# Side-chain choices for a nanobody against a PIN domain protein

The target was a PIN domain-containing protein from Actinomycetota, or possibly one domain of it: MNERGRLVVLDASAVLAWLMRERGKEIVDRMLAVAVVPASALTEALYRAVERRHALPAGELYQSLLVAGIAVEAVTEPDAVRAGELIAWSRTHDEDRLHRSLSLGDGLCIAVAERLDLVVTGGDDYWASVPMRVDYAPFR

The starting binder was a nanobody (VHH): QVQLVESGGGLVQPRGSLRLSCAASGFTIDDYVFSWYRQAPGKEREMVSTILVYLNVTNYSDSVKGRFTISRDNAKNTVYLHMNSLKPEDTAVYYCNARLGFDSPWGQGTQVTVSS

Predicted structure:
């Protein structure tokens, strides 16, 4: 369910860029108060930050995101079905031998954004070619 | 010093139009979230419209959707609320707000009165 006043869904890369102070972090910082983060994208951003030896544990990173104003959105059964469709599409329409396709997390994030009817933002140019029902806008 | 100044309010007949302006100084609007709120006498302040300037993504309350348009002009460092098909129920003080991280400045407000 979309909270009133939310404008954008962040994928894991956007969240991670903010957590790890990577390129684009300033733009993501401006979005947090109007952002929705799917639970699956939150999971990915948190474990990747820990893998990359962030000084804070995952629980404290999560609290910092909440203080910054994000809303976390649950992944639902319809999201799982839609994500399956998107991921399958991406694996059967790889016209580039670089093997670009959607990960499980990517498919779930797009599906949540579609259900909420919100723009989704991330750092992967491939998403611009995916036939999603909402707009994709890269943050960097 | 960071400041927002609202202008453009006034008295208007039903079905009329107004354009409100929110002029920002002390920072550039380019990357920030701006919102218009309104407060009618005896009521709580309510959100009217919000814009994420960087992506030009907008949202509207149900009560104004289709009649009001939020926009920006980065060159003039100003956010606008274009109000069409005005109704007596739109009578309120309108406030602009910017989200700058730790600071979320508000303007002083501009009165909009729609005659009944």
């Amino acid at each position: 369910m979309n909270e009133r006043g939310r404008l954008v869904v962040l994928d894991a890369s956007a969240v991670l860029a903010w957590l790890m102070r990577e390129r684009g972090k300033e733009i993501v910082d401006r979005m947090l108060a109007v952002a929705v983060v799917p639970a699956s994208a939150l999971t990915e951003a948190l474990y990747r930050a820990v893998e990359r030896r962030h000084a804070l544990p995952a629980g404290e990173l999560y609290q910092s995101l909440l203080v910054a104003g994000i809303a976390v959105e649950a992944v639902t059964e319809p999201d799982a079905v839609r994500a399956g469709e998107l991921i399958a599409w991406s694996r059967t329409h790889d016209e580039d031998r670089l093997h670009r396709s959607l990960s499980l997390g990517d498919g779930l994030c797009i599906a949540v954004a579609e259900r909420l009817d919100l723009v989704v933002t991330g750092g992967d140019d491939y998403w611009a070619s995916v036939p999603m029902r909402v707009d994709y806008a890269p943050f960097r | 010093q960071v400041q927002l100044v609202e202008s453009g309010g006034g008295l208007v007949q039903p079905r009329g139009s107004l354009r409100l302006s929110c002029a920002a100084s002390g920072f550039t609007i380019d990357d920030y979230v701006f919102s218009w709120y309104r407060q009618a006498p005896g009521k709580e302040r309510e959100m009217v419209s919000t814009i994420l300037v960087y992506l030009n993504v907008t949202n509207y309350s149900d009560s104004v959707k289709g009649r009001f348009t939020i926009s920006r002009d980065n060159a003039k460092n100003t956010v606008y609320l274009h109000m069409n098909s005005l109704k007596p129920e739109d009578t309120a003080v309108y406030y602009c707000n910017a989200r700058l991280g730790f600071d979320s400045p508000w303007g002083q407000g501009t009165q909009v009165t729609v005659s009944s």

The site on the target comprised helix residues I27, R30 and M31, strand residues V8, T121, A137 and P138, and loop residues E3, R4, G5, L7, A33, V34, V119, F139 and R140. Numbering is sequential along each chain, with no antibody scheme, and residues belong to the nanobody unless marked as the target's.

All structures and outcomes here are a model's predictions, plausible but untested by experiment. Each design was built on, and compared with, the best one so far, called the parent sequence.

## Across the three CDRs

The first design combined Y32V in CDR1 with T58N in CDR2. Neither original residue had reliable contacts, because the model could not place the starting nanobody with confidence. Y32V/T58N ranked about level with the parent sequence and was set aside. V32 only grazed target R30, and N58 only grazed target L7, apparently too little to anchor the binder.

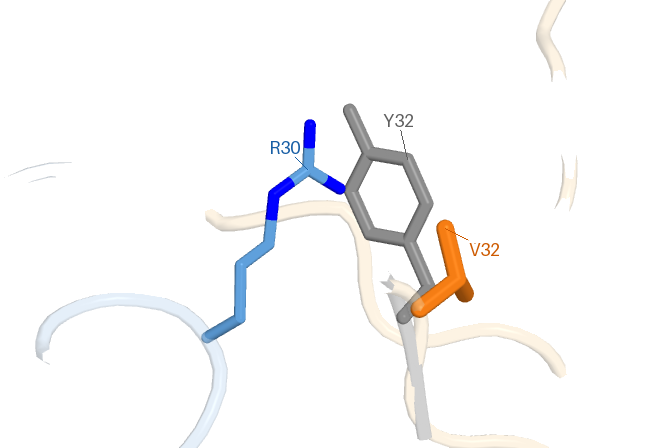
Y32V beside target R30, with the old side chain in gray, the new one in orange and the target in blue. In every panel, a dashed line is a polar contact in that particular model; the text goes by what most predictions agree on, which may be fewer bonds.

R99L replaced a CDR3 arginine, likewise without defined contacts, with leucine. The design was far more likely to bind, by the model, and became the parent sequence. L99 merely brushed target A33, which hardly explains so large a gain. Removing a long, positive side chain may have helped near a site that carries several arginines of its own.

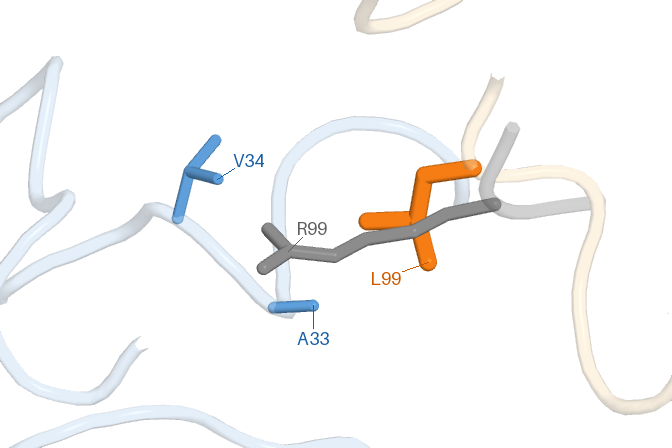
R99L with target A33 and V34.

F34M/S104N changed a residue in CDR1 and another in CDR3, neither in consistent contact with the target. The pair was predicted to stabilize the complex, and both were carried forward. The new residues also made no lasting contact, but T50 now packed against target R4, L52 met target V8, and N59 hydrogen-bonded to the backbone of target R4. The benefit was presumably indirect and cannot be assigned to either substitution.

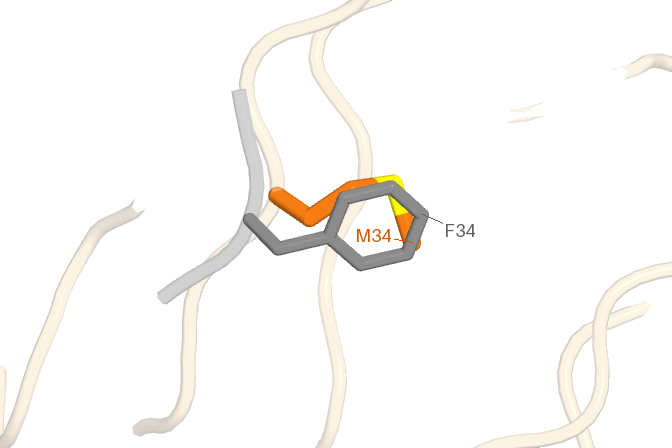
F34M, with no target residue near enough to be drawn.

## CDR2 and CDR3

N59Y/L99T altered two neighbors of target R4. N59 bonded to its backbone while resting on target L7, and L99 now lay against that arginine. Predicted binding was much weaker. Y59 still touched target L7 but lacked the hydrogen bond, and T99 only skimmed target R30 and A33. S35 and Y37 lost their hold on target R4, and V33 left target V34. Disruption around the arginine was a likely cause, though either substitution could have been responsible.

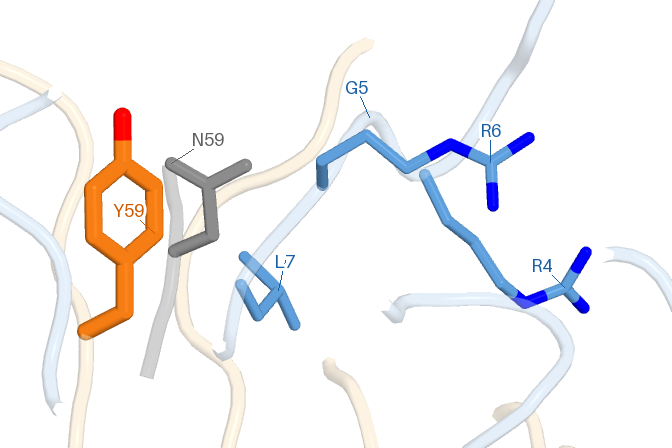
N59Y with target R4, G5, R6 and L7.

L55T put a smaller, polar residue in place of a CDR2 leucine that lay against target M31 and A137. The design ranked lower. T55 touched target V119 instead, and L52 gained target L7. Y54 left target F139, meeting target M31 and hydrogen-bonding to the backbone of target P138. These new contacts apparently did not make up for leucine's fit in a hydrophobic patch.

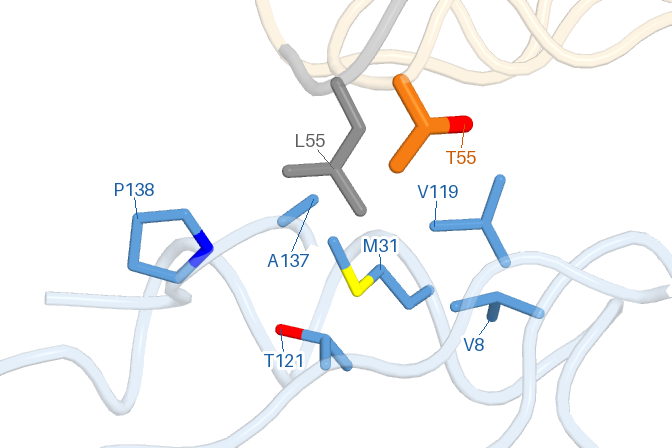
L55T among target V8, M31, V119, T121, A137 and P138.

L55V/L99W shortened the same leucine on target M31 and A137 and enlarged the one on target R4. This was predicted to destabilize the complex greatly. V55 retained only target A137, and Y54 again reached target M31 and P138. W99 contacted target R4 and A33, while framework residues Y37 and M47 lost target R4. Tryptophan may have crowded the arginine, but this design alone could not separate the two effects.

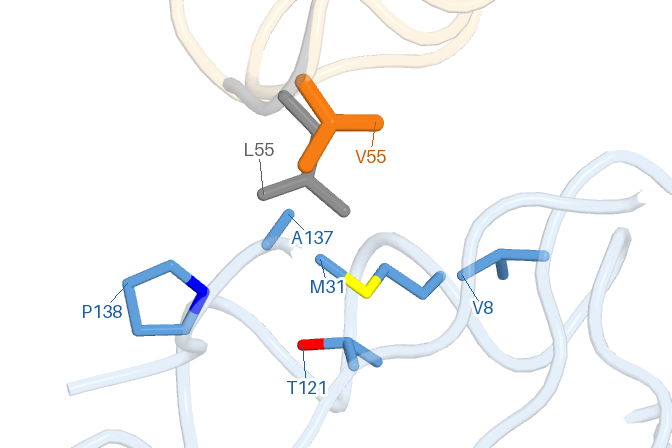
L55V with target V8, M31, T121, A137 and P138.

## The target's helical surface and its neighbors

D31H exchanged a CDR1 aspartate, which rested on target I27, for histidine. The design ranked far lower. H31 touched both I27 and R30 of the target, but Y32 lost its hydrogen bond to target R30, and Y54 parted from target F139. The bulkier ring probably made its own contact at its neighbors' expense.

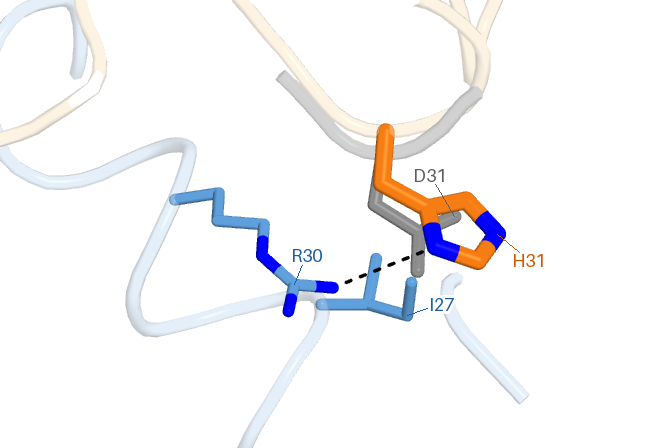
D31H beside target I27 and R30.

L52Y introduced an aromatic ring where a CDR2 leucine nestled against target V8 and M31. By the model, the design was much less likely to bind, and it had no dependable placement on the target. Tyrosine, with its rigid ring and hydroxyl group, was plausibly too large or too polar for this spot.

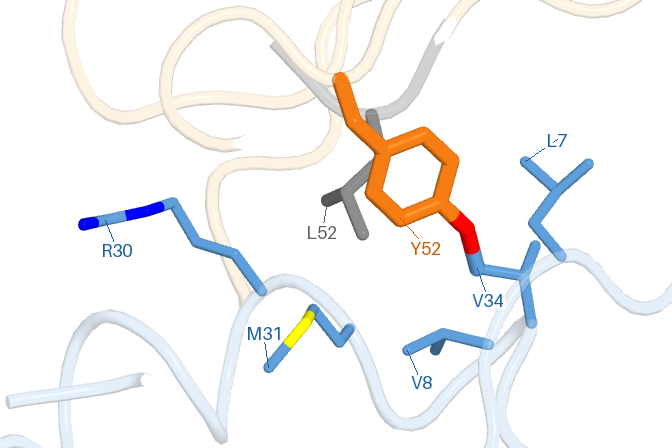
L52Y with target L7, V8, R30, M31 and V34.

L99W, this time alone, replaced the leucine lying against target R4. Predicted binding weakened sharply. W99 again touched target R4 and A33, while the arginine lost its hydrogen bond with S35 and its packing with Y37. Tryptophan thus sufficed for a large loss, probably by disturbing the arginine's other partners, and the effect of L55V remained unknown.

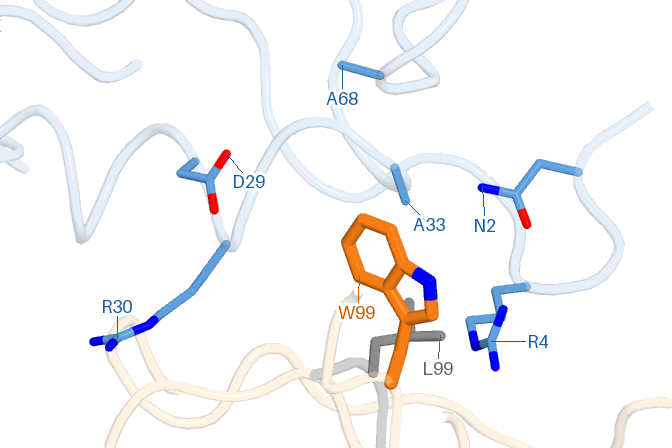
L99W with nearby target residues, including R4, R30 and A33.

I51L swapped a CDR2 isoleucine, in only glancing contact with target L7, for its isomer. The ranking was essentially unchanged, and the parent sequence was retained. L51 made the same faint contact, suggesting that side-chain branching mattered little here.

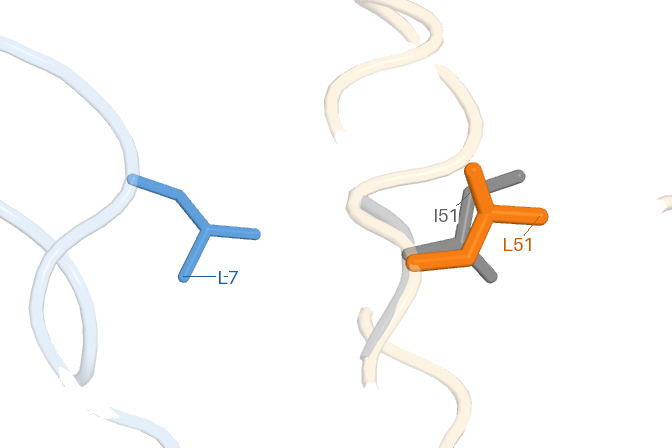
I51L near target L7.

## Around target R4

N97P placed proline at a CDR3 position that hydrogen-bonded to target R4. The design ranked far below the parent sequence, and the model could not settle on a binding arrangement. Proline cannot form asparagine's side-chain hydrogen bonds and also constrains the backbone, so either property could have contributed.

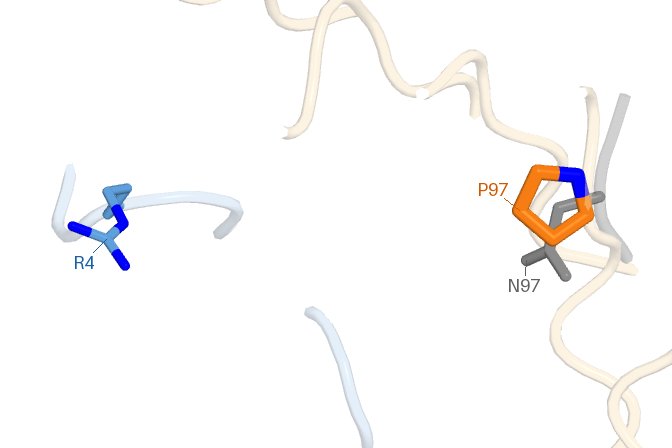
N97P beside target R4.

S35R replaced another hydrogen-bond partner of target R4, a small CDR1 serine, with arginine. It was predicted to destabilize the complex severely. R35 found no stable partner and the nanobody shifted. V33 gained target L7 and N59 bonded to the backbone of target R6, but Y37 and T50 lost target R4, and D31 lost target I27. Bulk and like charge beside the target's arginine probably forced the move.

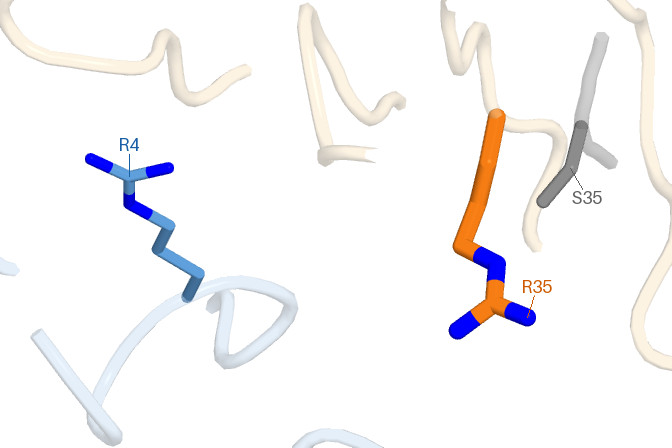
S35R beside target R4.

T50N changed a CDR2 threonine that sat against target R4 and L7. Predicted binding was far weaker. N50 kept target L7 and hydrogen-bonded to the backbone of target G5. The nanobody shifted, again bringing V33 to target L7 and N59 to the backbone of target R6. Meanwhile, S35 and Y37 lost target R4, and Y32 lost its bond to target R30. The longer, more polar side chain seemed to favor a poorer alignment despite its new hydrogen bond.

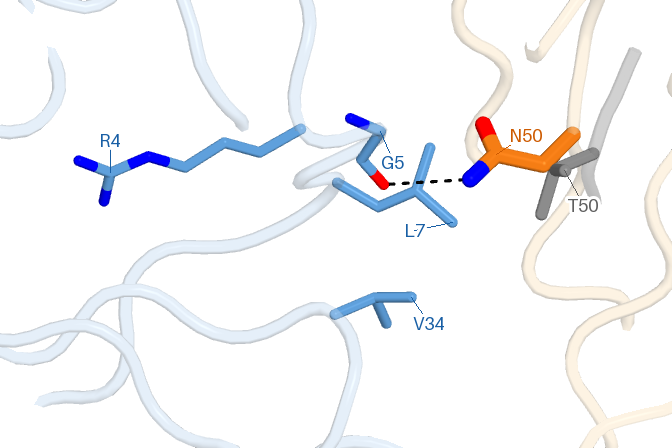
T50N with target R4, G5, L7 and V34.

## CDR1 opposite target I27 and R30

D31S trimmed the aspartate on target I27 to serine. The design ranked higher and became the parent sequence. S31 both packed against target R30 and hydrogen-bonded to it, while L55 gained contact with target V8. Considered alongside D31H, this suggested that a small polar group suited the position better than either a ring or a negative charge.

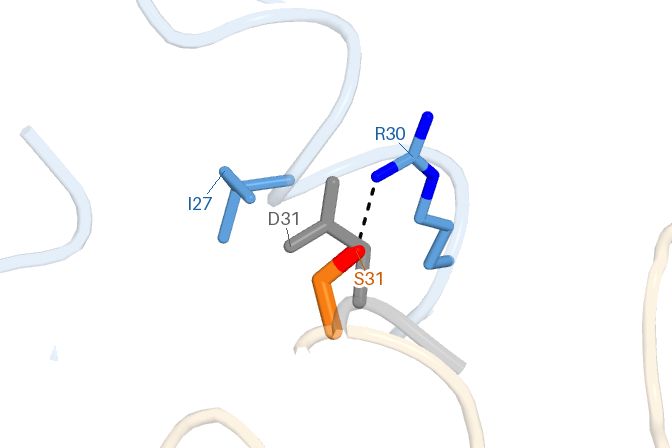
D31S beside target I27 and R30.

S31L/V33R replaced that serine on target R30, together with a valine that leaned on target V34. The design was far less likely to bind, by the model, and could not be reliably positioned. Leucine lacks serine's hydroxyl, and arginine brought length and charge to a hydrophobic contact. Either might explain the loss, since neither was tried alone.

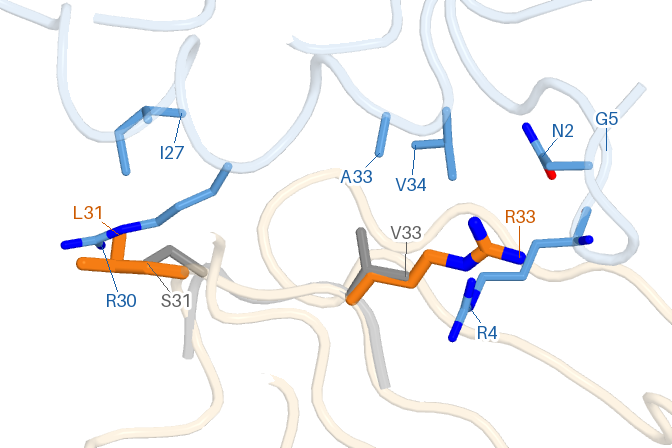
S31L/V33R laid onto the parent sequence's pose, with target residues including R4, I27, R30 and V34.

## The interface as a whole

The best design carried D31S/F34M/R99L/S104N. It ranked far above the starting nanobody, and its interface was predicted with confidence.

Its sequence was: QVQLVESGGGLVQPRGSLRLSCAASGFTIDSYVMSWYRQAPGKEREMVSTILVYLNVTNYSDSVKGRFTISRDNAKNTVYLHMNSLKPEDTAVYYCNALLGFDNPWGQGTQVTVSS

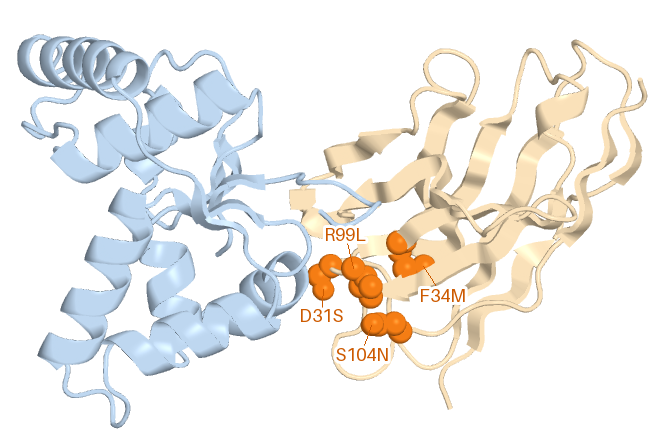
The whole final complex, with the target in pale blue, the binder in pale orange and the side chains that differ from the start as orange spheres.

The predictions favored a binder that surrounds target R4 with uncharged partners: hydrogen bonds from S35 and N97, a bond from N59 to its backbone, and packing from Y37, M47, T50 and L99. They also favored leucines at 52 and 55 against target V8 and M31, accompanied by Y54 on target I27 and F139, V57 on target L7 and V119, and V33 on target V34. At target R30, they favored a small hydrogen-bonding residue at 31 alongside Y32.

By the model, the choices to avoid were arginine at 35 or 99, bulky rings at 31, 52 or 99, threonine at 55, asparagine at 50 and proline at 97. New contacts did not compensate when the existing ones around target R4 or R30 were lost.